Target, a DinB family protein from Desulfovibrio: MDLKKGQDIIEGFDALLHATDPALAHVRVTSGAWTLTEIVGHLVDSAANNHQRFARLISGNLEQFPPYEAENFVMVQQYDGCDFAEMANFWRQYNWLLMHIMQIIPANALENIWQRPDGPKSLRTLIEGYFEHIQMHSDHYRERMQQIAEDRK

Starting design, an 88-residue minibinder: DDDEDDDEDDFEFDEEDRERLRKELERLVKQFERELEQGKVVDPAQVRTLIRLVFRFRRQMDDDGPTEEDRELLRRAYPILDRIVARF

The predicted pose of the binder on its target:
Amino acid sequence: MDLKKGQDIIEGFDALLHATDPALAHVRVTSGAWTLTEIVGHLVDSAANNHQRFARLISGNLEQFPPYEAENFVMVQQYDGCDFAEMANFWRQYNWLLMHIMQIIPANALENIWQRPDGPKSLRTLIEGYFEHIQMHSDHYRERMQQIAEDRK
Amino acid sequence: DDDEDDDEDDFEFDEEDRERLRKELERLVKQFERELEQGKVVDPAQVRTLIRLVFRFRRQMDDDGPTEEDRELLRRAYPILDRIVARF
């Protein structure tokens, strides 16, 4: 499986994290909005859930995997209370582990199926969606940075 | 080939394209406002469309300088975006 696009997405978000002023990482622009640290925390939750899906799908089809409620997880885990630099570094290192796992997937295992209530999804399609999700939240993160910057002018 | 893949292409030309992008974003924001108010299930494909529209609109504003109308649209769009992305 070609992982070049995914690697570029991870590196792009890591660059955004390195460009972040830590003094702004805990700014909440309105009560319903995630802080920059919380966006990273949500992406850690995504990495953790997909880590377990990948591991299971390498060995065969997956019948059940519990869903999680992203907004509730960010709240109950209190990600905004975490040190931003440590959270950012953890996300980067966790994704290096996931890159290793994805690189060693046998070609035939990419076609193993997660039988979701919403319809079947192959390991290949799950991996593509994992990276697309990071890109979506990278764009979200970049827009939040701009929003924070504009509010402080 | 790269031109066709890259939504940052110069094909997003001028004030007419900016106005088209603004109207498209406004339409989608109104659609999501109604769907959220009605308790409807949000379509993931449309979430990605909303993110891309906000990103492109922000980039166009940065190139042209934001108007008060642009700022108002973003102020309205961000709460919708925040509620929706938190579900994914």

The site is mostly helical, centred on target residues E132 to Q147. From binder helix 2, R48 and R58 form salt bridges with target E132 and E143, while I51, V54 and F55 rest against the stretch from M136 to E143. From binder helix 3, Y78 hydrogen-bonds to target E143, D82 pairs with R144, V85 lies against H137 and H140, and A86 meets W34 and E71. The backbone of the binder's terminal F88 hydrogen-bonds to target H133. All structures and outcomes here are computed, with nothing measured at the bench.

With R58K/F88T included, the binder is predicted to fall far below the baseline, at this point the starting design. The variant cannot be docked reliably, so its contacts are unknown. The mutations alter both the arginine that engages target E143 and Q146 and the terminal residue at target H133, and either could be responsible. Neither is kept.

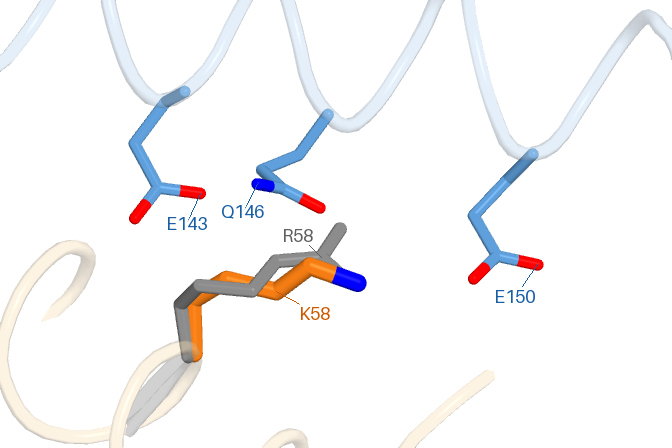
R58K laid onto the baseline pose near target E143, Q146 and E150, with the old side chain gray, the new one orange and target residues blue. Each close-up shows one of several predicted models, with close polar atoms joined by dashes; the discussion ignores those that don't recur across predictions.

If R58Y/R71K is made, the binder is expected to bind far worse. Again no dependable pose emerges. Binder R71, in helix 3, has no lasting target contact, so suspicion falls on R58Y, since a neutral tyrosine cannot replace the salt bridge to target E143. The baseline stands.

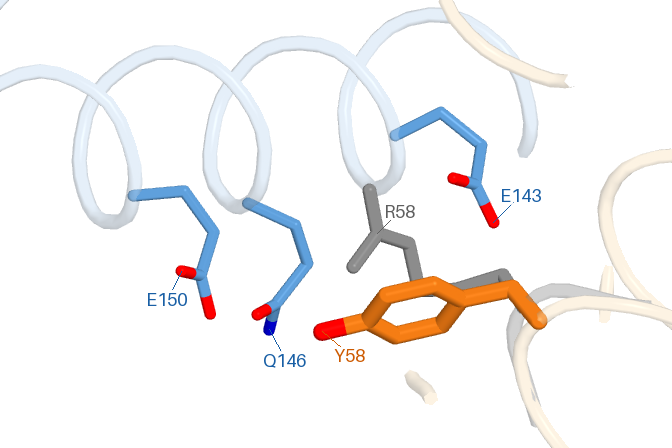
R58Y laid onto the baseline pose, with target E143, Q146 and E150.

Of the baseline and the K40E/P44F variant, the better predicted binder is the variant, by a wide margin. Binder loop position 40 stays off the target throughout. In helix 2, P44 makes no steady contact, whereas F44 lies against target E132, H133 and M136. Binder R48 also picks up target Q135, and F88 picks up M136. The new aromatic packing is the likelier cause, though the mutations are not tested apart. Both enter the baseline.

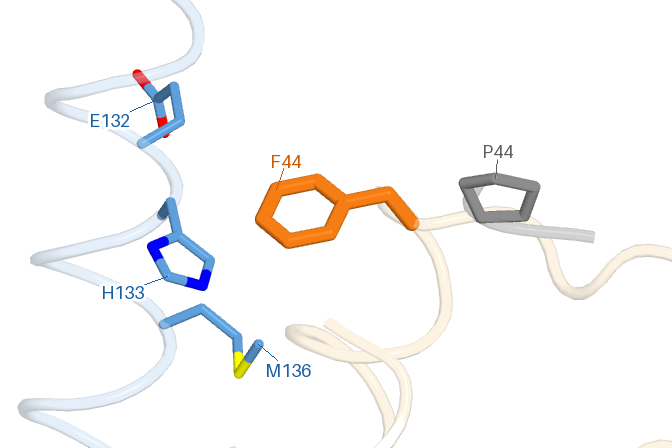
P44F beside target E132, H133 and M136.

Here M61V raises predicted binding and is carried forward. Neither side chain at this helix 2 position engages the target, so the effect is presumably indirect. Nearby, binder F55 gains packing against target E143 and a backbone hydrogen bond with Q146, and R58 moves its salt bridge from target E143 to D151.

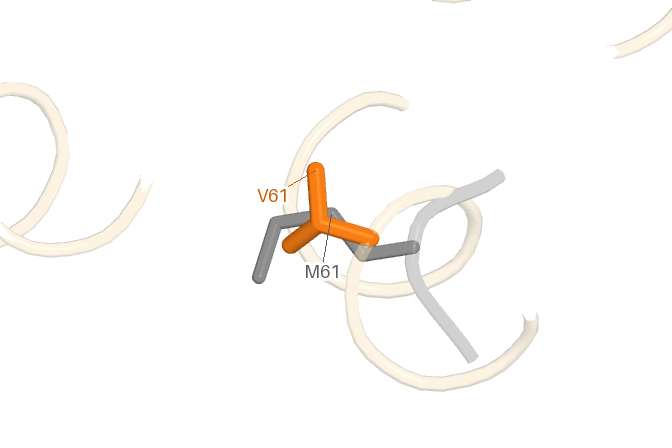
M61V, with no target residue close enough to draw.

D1S/V47A/F55I is likely an improvement in modelled binding. Binder position 1 is off the interface. In helix 2, A47 only grazes target M136, where V47 made full contact. I55 sits against target D139 and E143, giving up the phenylalanine's contacts with R142 and Q146. Binder R58 returns from target D151 to E143, V85 gains M136 as I51 loses it, and D62 no longer sits near the like-charged target E150. Smaller side chains may let the helix settle differently, but no single mutation can take the credit. All three are kept.

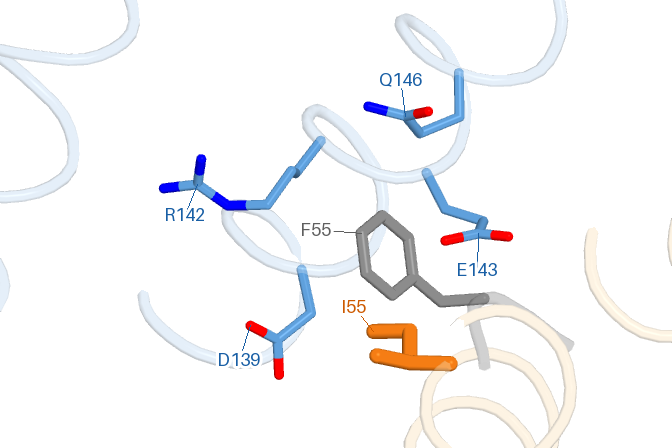
F55I with target D139, R142, E143 and Q146.

As long as F44N is included, the binder is predicted to underperform the baseline severely. The ring covering target E132, H133 and M136 gives way to a small polar amide, and the binder no longer finds a reliable pose. This single mutation suggests that hydrophobic bulk here anchors the interface. F44 stays.

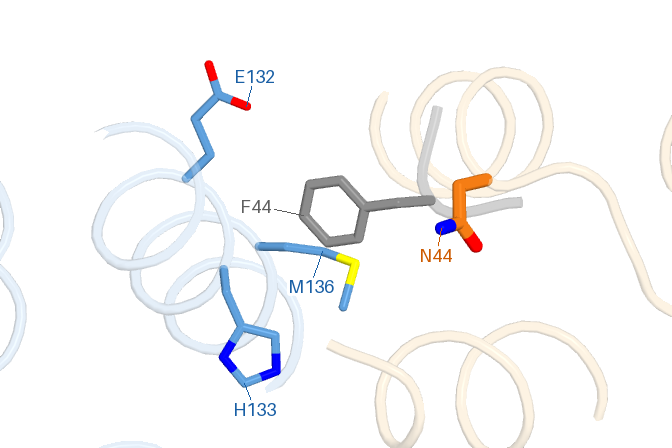
F44N laid onto the baseline pose, with target E132, H133 and M136.

If I51V/R58K is made, predicted binding is far worse. Binder I51 touches target D139 and H140, while the shorter valine touches M136 and D139. K58 leaves target E143 and Q146 for a salt bridge with E150, and binder D62 again approaches that glutamate. Lysine keeps arginine's charge but lacks its broad guanidinium group, which may matter, as may the lost reach to H140. Both mutations are dropped.

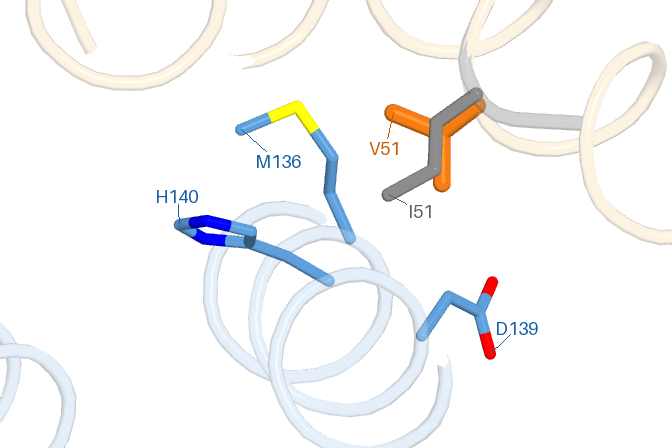
I51V with target M136, D139 and H140.

Between the baseline and R34A/E35M, neither is clearly the better predicted binder. Both positions are in binder helix 1 and make no lasting target contact before or after, which fits the indifference to losing their charges. The baseline is unchanged.

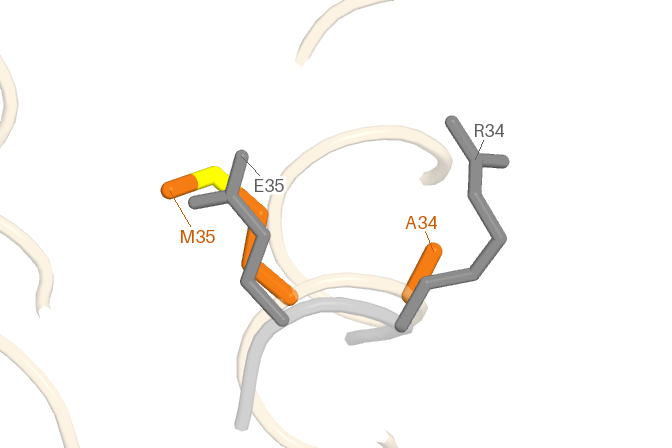
R34A/E35M, with no target residue within drawing range.

Here P79L keeps predicted binding steady. The proline in binder helix 3 has no regular partner on the target, and leucine only brushes T30 in a target loop, apparently too lightly to matter. It is not adopted.

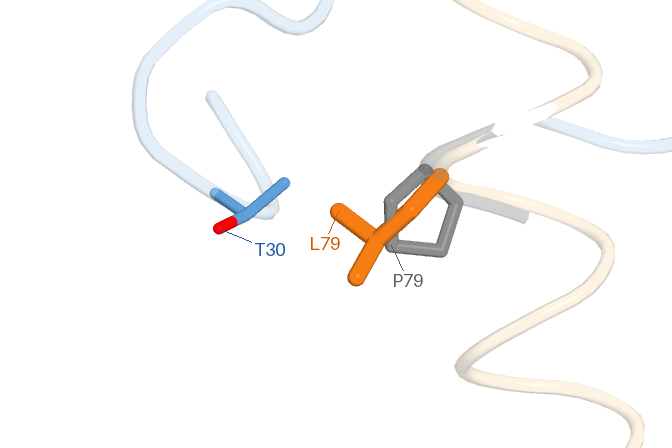
P79L near target T30.

Y78W/F88H is likely a setback for computed binding. In helix 3, W78 retains the hydrogen bond to target E143 and the packing against E143 and Q147, and adds E150. H88 retains the backbone hydrogen bonds that F88 now makes to target H42 and H133. Binder R48 loses target M136, but the contacts otherwise do little to explain the decline. The variant is set aside.

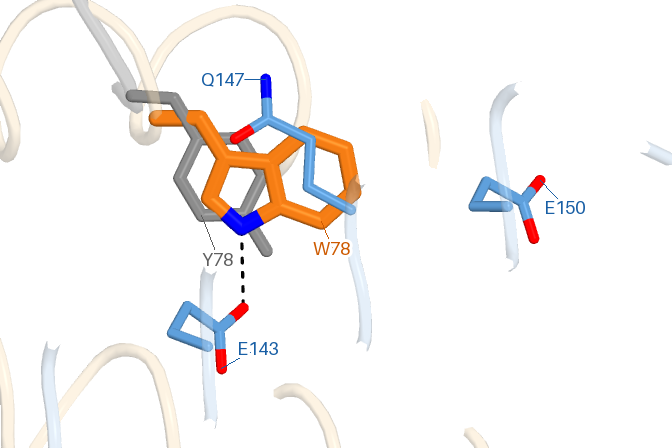
Y78W with target E143, Q147 and E150.

With R48H/Y78H included, the binder is expected to track the baseline closely. H48 gives up the salt bridge to target E132 but hydrogen-bonds to D139 and lies against Q135 and M136, perhaps an even trade. H78 reproduces the tyrosine's contacts with target E143 and Q147. Binder I51 and F88 gain target M136, while V85 loses H137. The baseline keeps R48 and Y78.

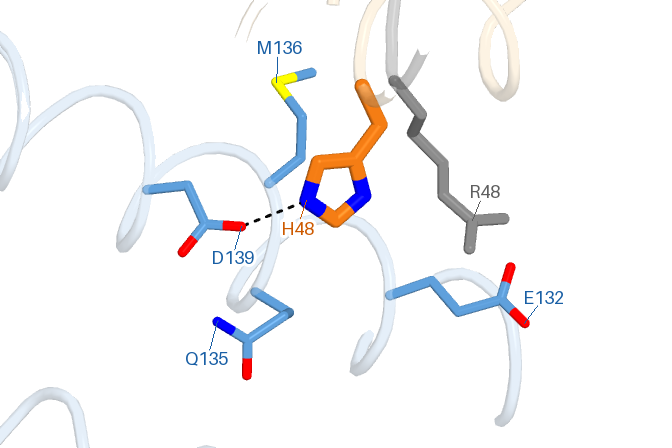
R48H with target E132, Q135, M136 and D139.

If I55R/F88Y is made, the binder is predicted to bind far worse. Where I55 rests on target D139 and E143, R55 hardly reaches E143 despite its complementary charge. Y88 leans on target H133 without the backbone hydrogen bonds to H42 and H133. The pose shifts: helix 3 gains contacts with target G32 and W34, but binder Y78 loses its hydrogen bond to E143, I51 loses H140 and A86 loses E71. Either mutation could drive the shift, and neither is kept.

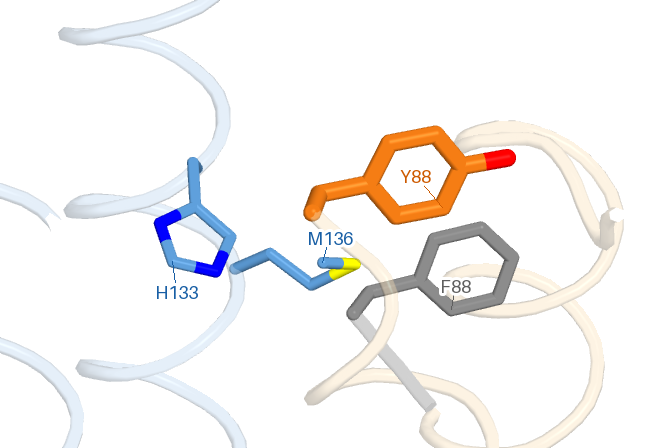
F88Y with target H133 and M136.

Of the baseline and I55Y/R58N, the baseline is by far the better predicted binder. Y55 contacts target R142 and E143, letting go of D139. The short, neutral N58 offers target E143 a hydrogen bond in place of a salt bridge and misses Q146. Binder D62 is also back near target E150. Poorer charge pairing is a plausible cause, though the larger residue at 55 may contribute.

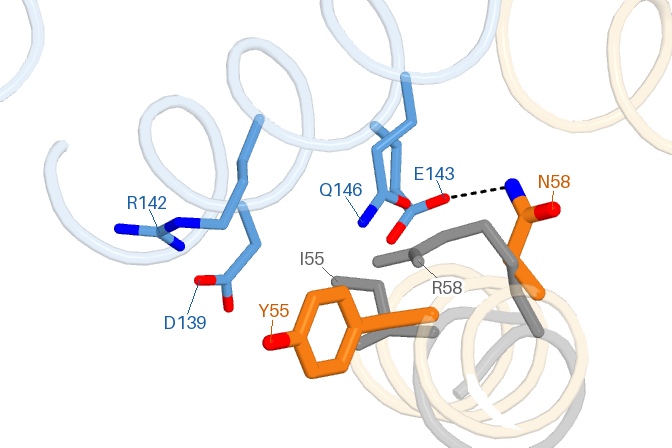
I55Y/R58N with target D139, R142, E143 and Q146.

Here E35V/I51L raises predicted binding, and both mutations join the baseline. Binder position 35 remains off the interface. L51 keeps target D139 and H140 and adds M136, although R58 loses its packing against target E143 and V85 loses H137. Leucine branches farther from the backbone than isoleucine and may fit this patch better, but its effect is not isolated.

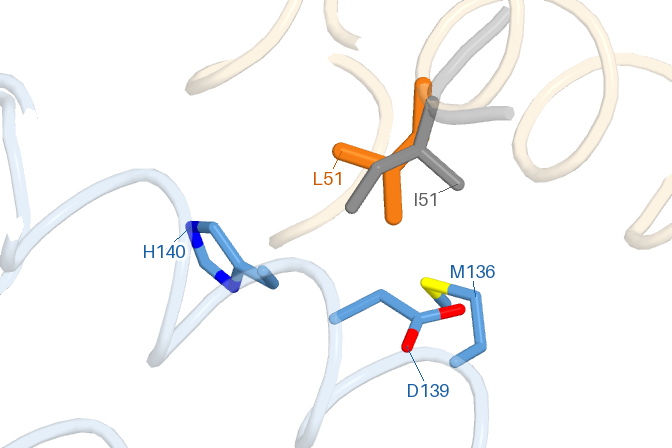
I51L with target M136, D139 and H140.

P66G/E68P is likely a wash for predicted binding. Binder position 66 is in a loop and 68 is in helix 3, and neither engages the target in either version. Glycine and proline alter backbone flexibility, with no evident consequence here. The baseline holds.

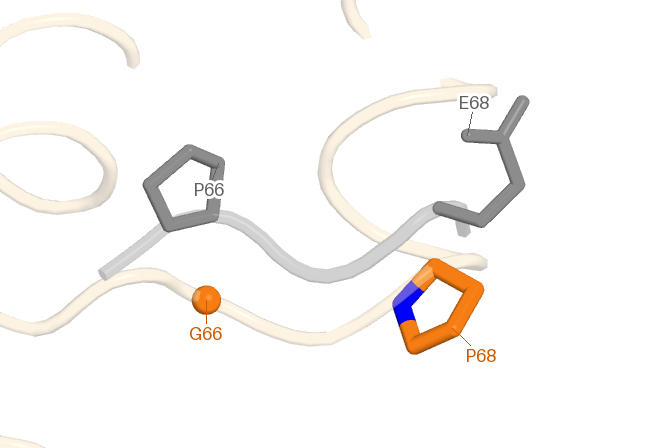
P66G/E68P, with no target residue near enough to show.

With P66G/I80V included, the binder is predicted to stay level with the baseline. Position 80 shares helix 3 with several interface residues, yet neither isoleucine nor valine there makes lasting target contact, and nor does G66. Neither mutation is retained.

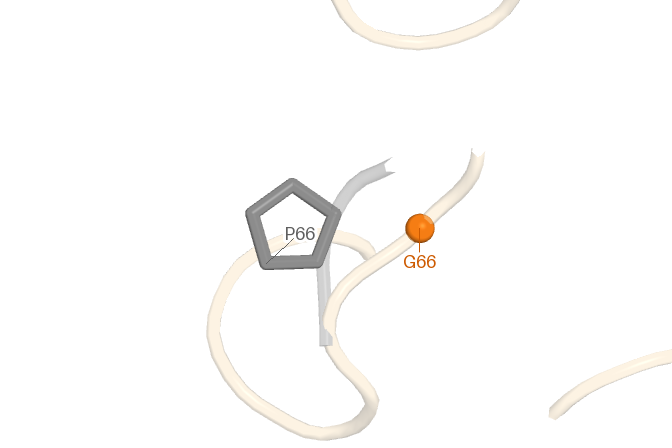
P66G, with no target residue close enough to draw.

If F44D/A86L is made, expected binding is far worse. D44 loses the phenylalanine's contacts with target E132, H133 and M136, and the pose shifts. L86 still meets target W34 and E71, as alanine does. Given F44N, loss of the ring is the likelier cause, possibly aggravated by placing an acid near target E132, although the extra bulk at 86 cannot be cleared. The variant is discarded.

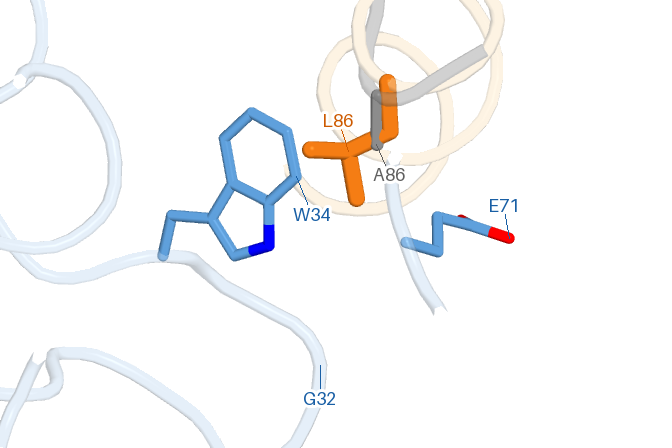
A86L with target G32, W34 and E71.

Between the baseline and V29A/A45E, the prediction favors neither. Binder position 29 in helix 1 and position 45 in helix 2 have no steady target contact before or after, even though 45 adjoins F44. Neither mutation is adopted.

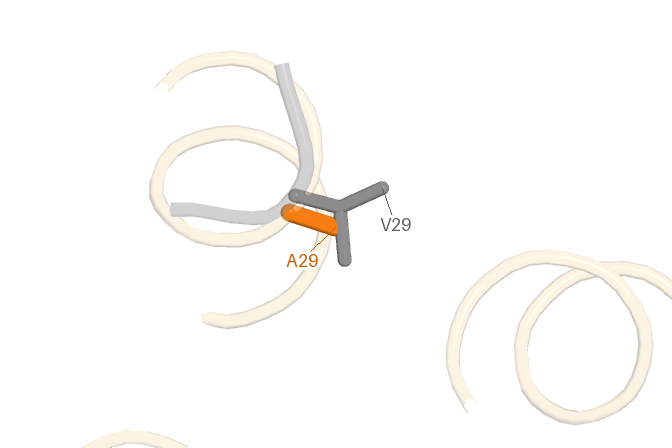
V29A, with no target residue within drawing range.

The best design overall carries D1S/E35V/K40E/P44F/V47A/I51L/F55I/M61V. It is predicted to bind far better than the starting design, and its interface is modelled with confidence.

Final sequence: SDDEDDDEDDFEFDEEDRERLRKELERLVKQFERVLEQGEVVDFAQARTLLRLVIRFRRQVDDDGPTEEDRELLRRAYPILDRIVARF

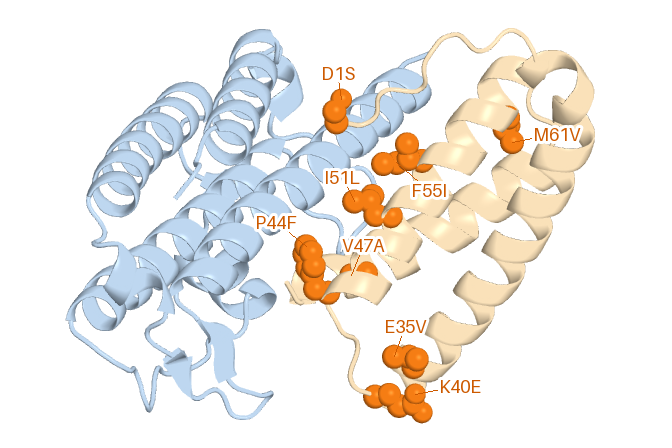
The whole final complex, with the target pale blue, the binder pale orange and side chains that differ from the start as orange spheres.

The predictions favor a binder that lays hydrophobic side chains along the target's E132 to E143 stretch and flanks them with charge pairs. On binder helix 2, that means phenylalanine at 44 over target E132, H133 and M136, leucine at 51 across M136, D139 and H140, isoleucine at 55 against D139 and E143, and arginine at 58 paired with E143. The case for F44 is the most direct, as the others rest on combined mutations.

On helix 3, the favored design has Y78 hydrogen-bonded to target E143, an acid at 82 for R144, and compact hydrophobic residues at 85, for M136 and H140, and at 86, for W34 and E71. Positions 82 and 85 are untested. The backbone of binder F88 holds target H42 and H133. Binder R48 pairs with target E132, although histidines at 48 and 78 together do about as well.

The predictions argue against small polar or acidic residues at binder position 44. Every variant that replaces R58, I55 or F88 also fares worse, though always alongside another mutation, and bringing binder D62 close to target E150 looks best avoided. Mutations away from the interface are mostly neutral, but valine at 61 is favored over methionine without contacting the target.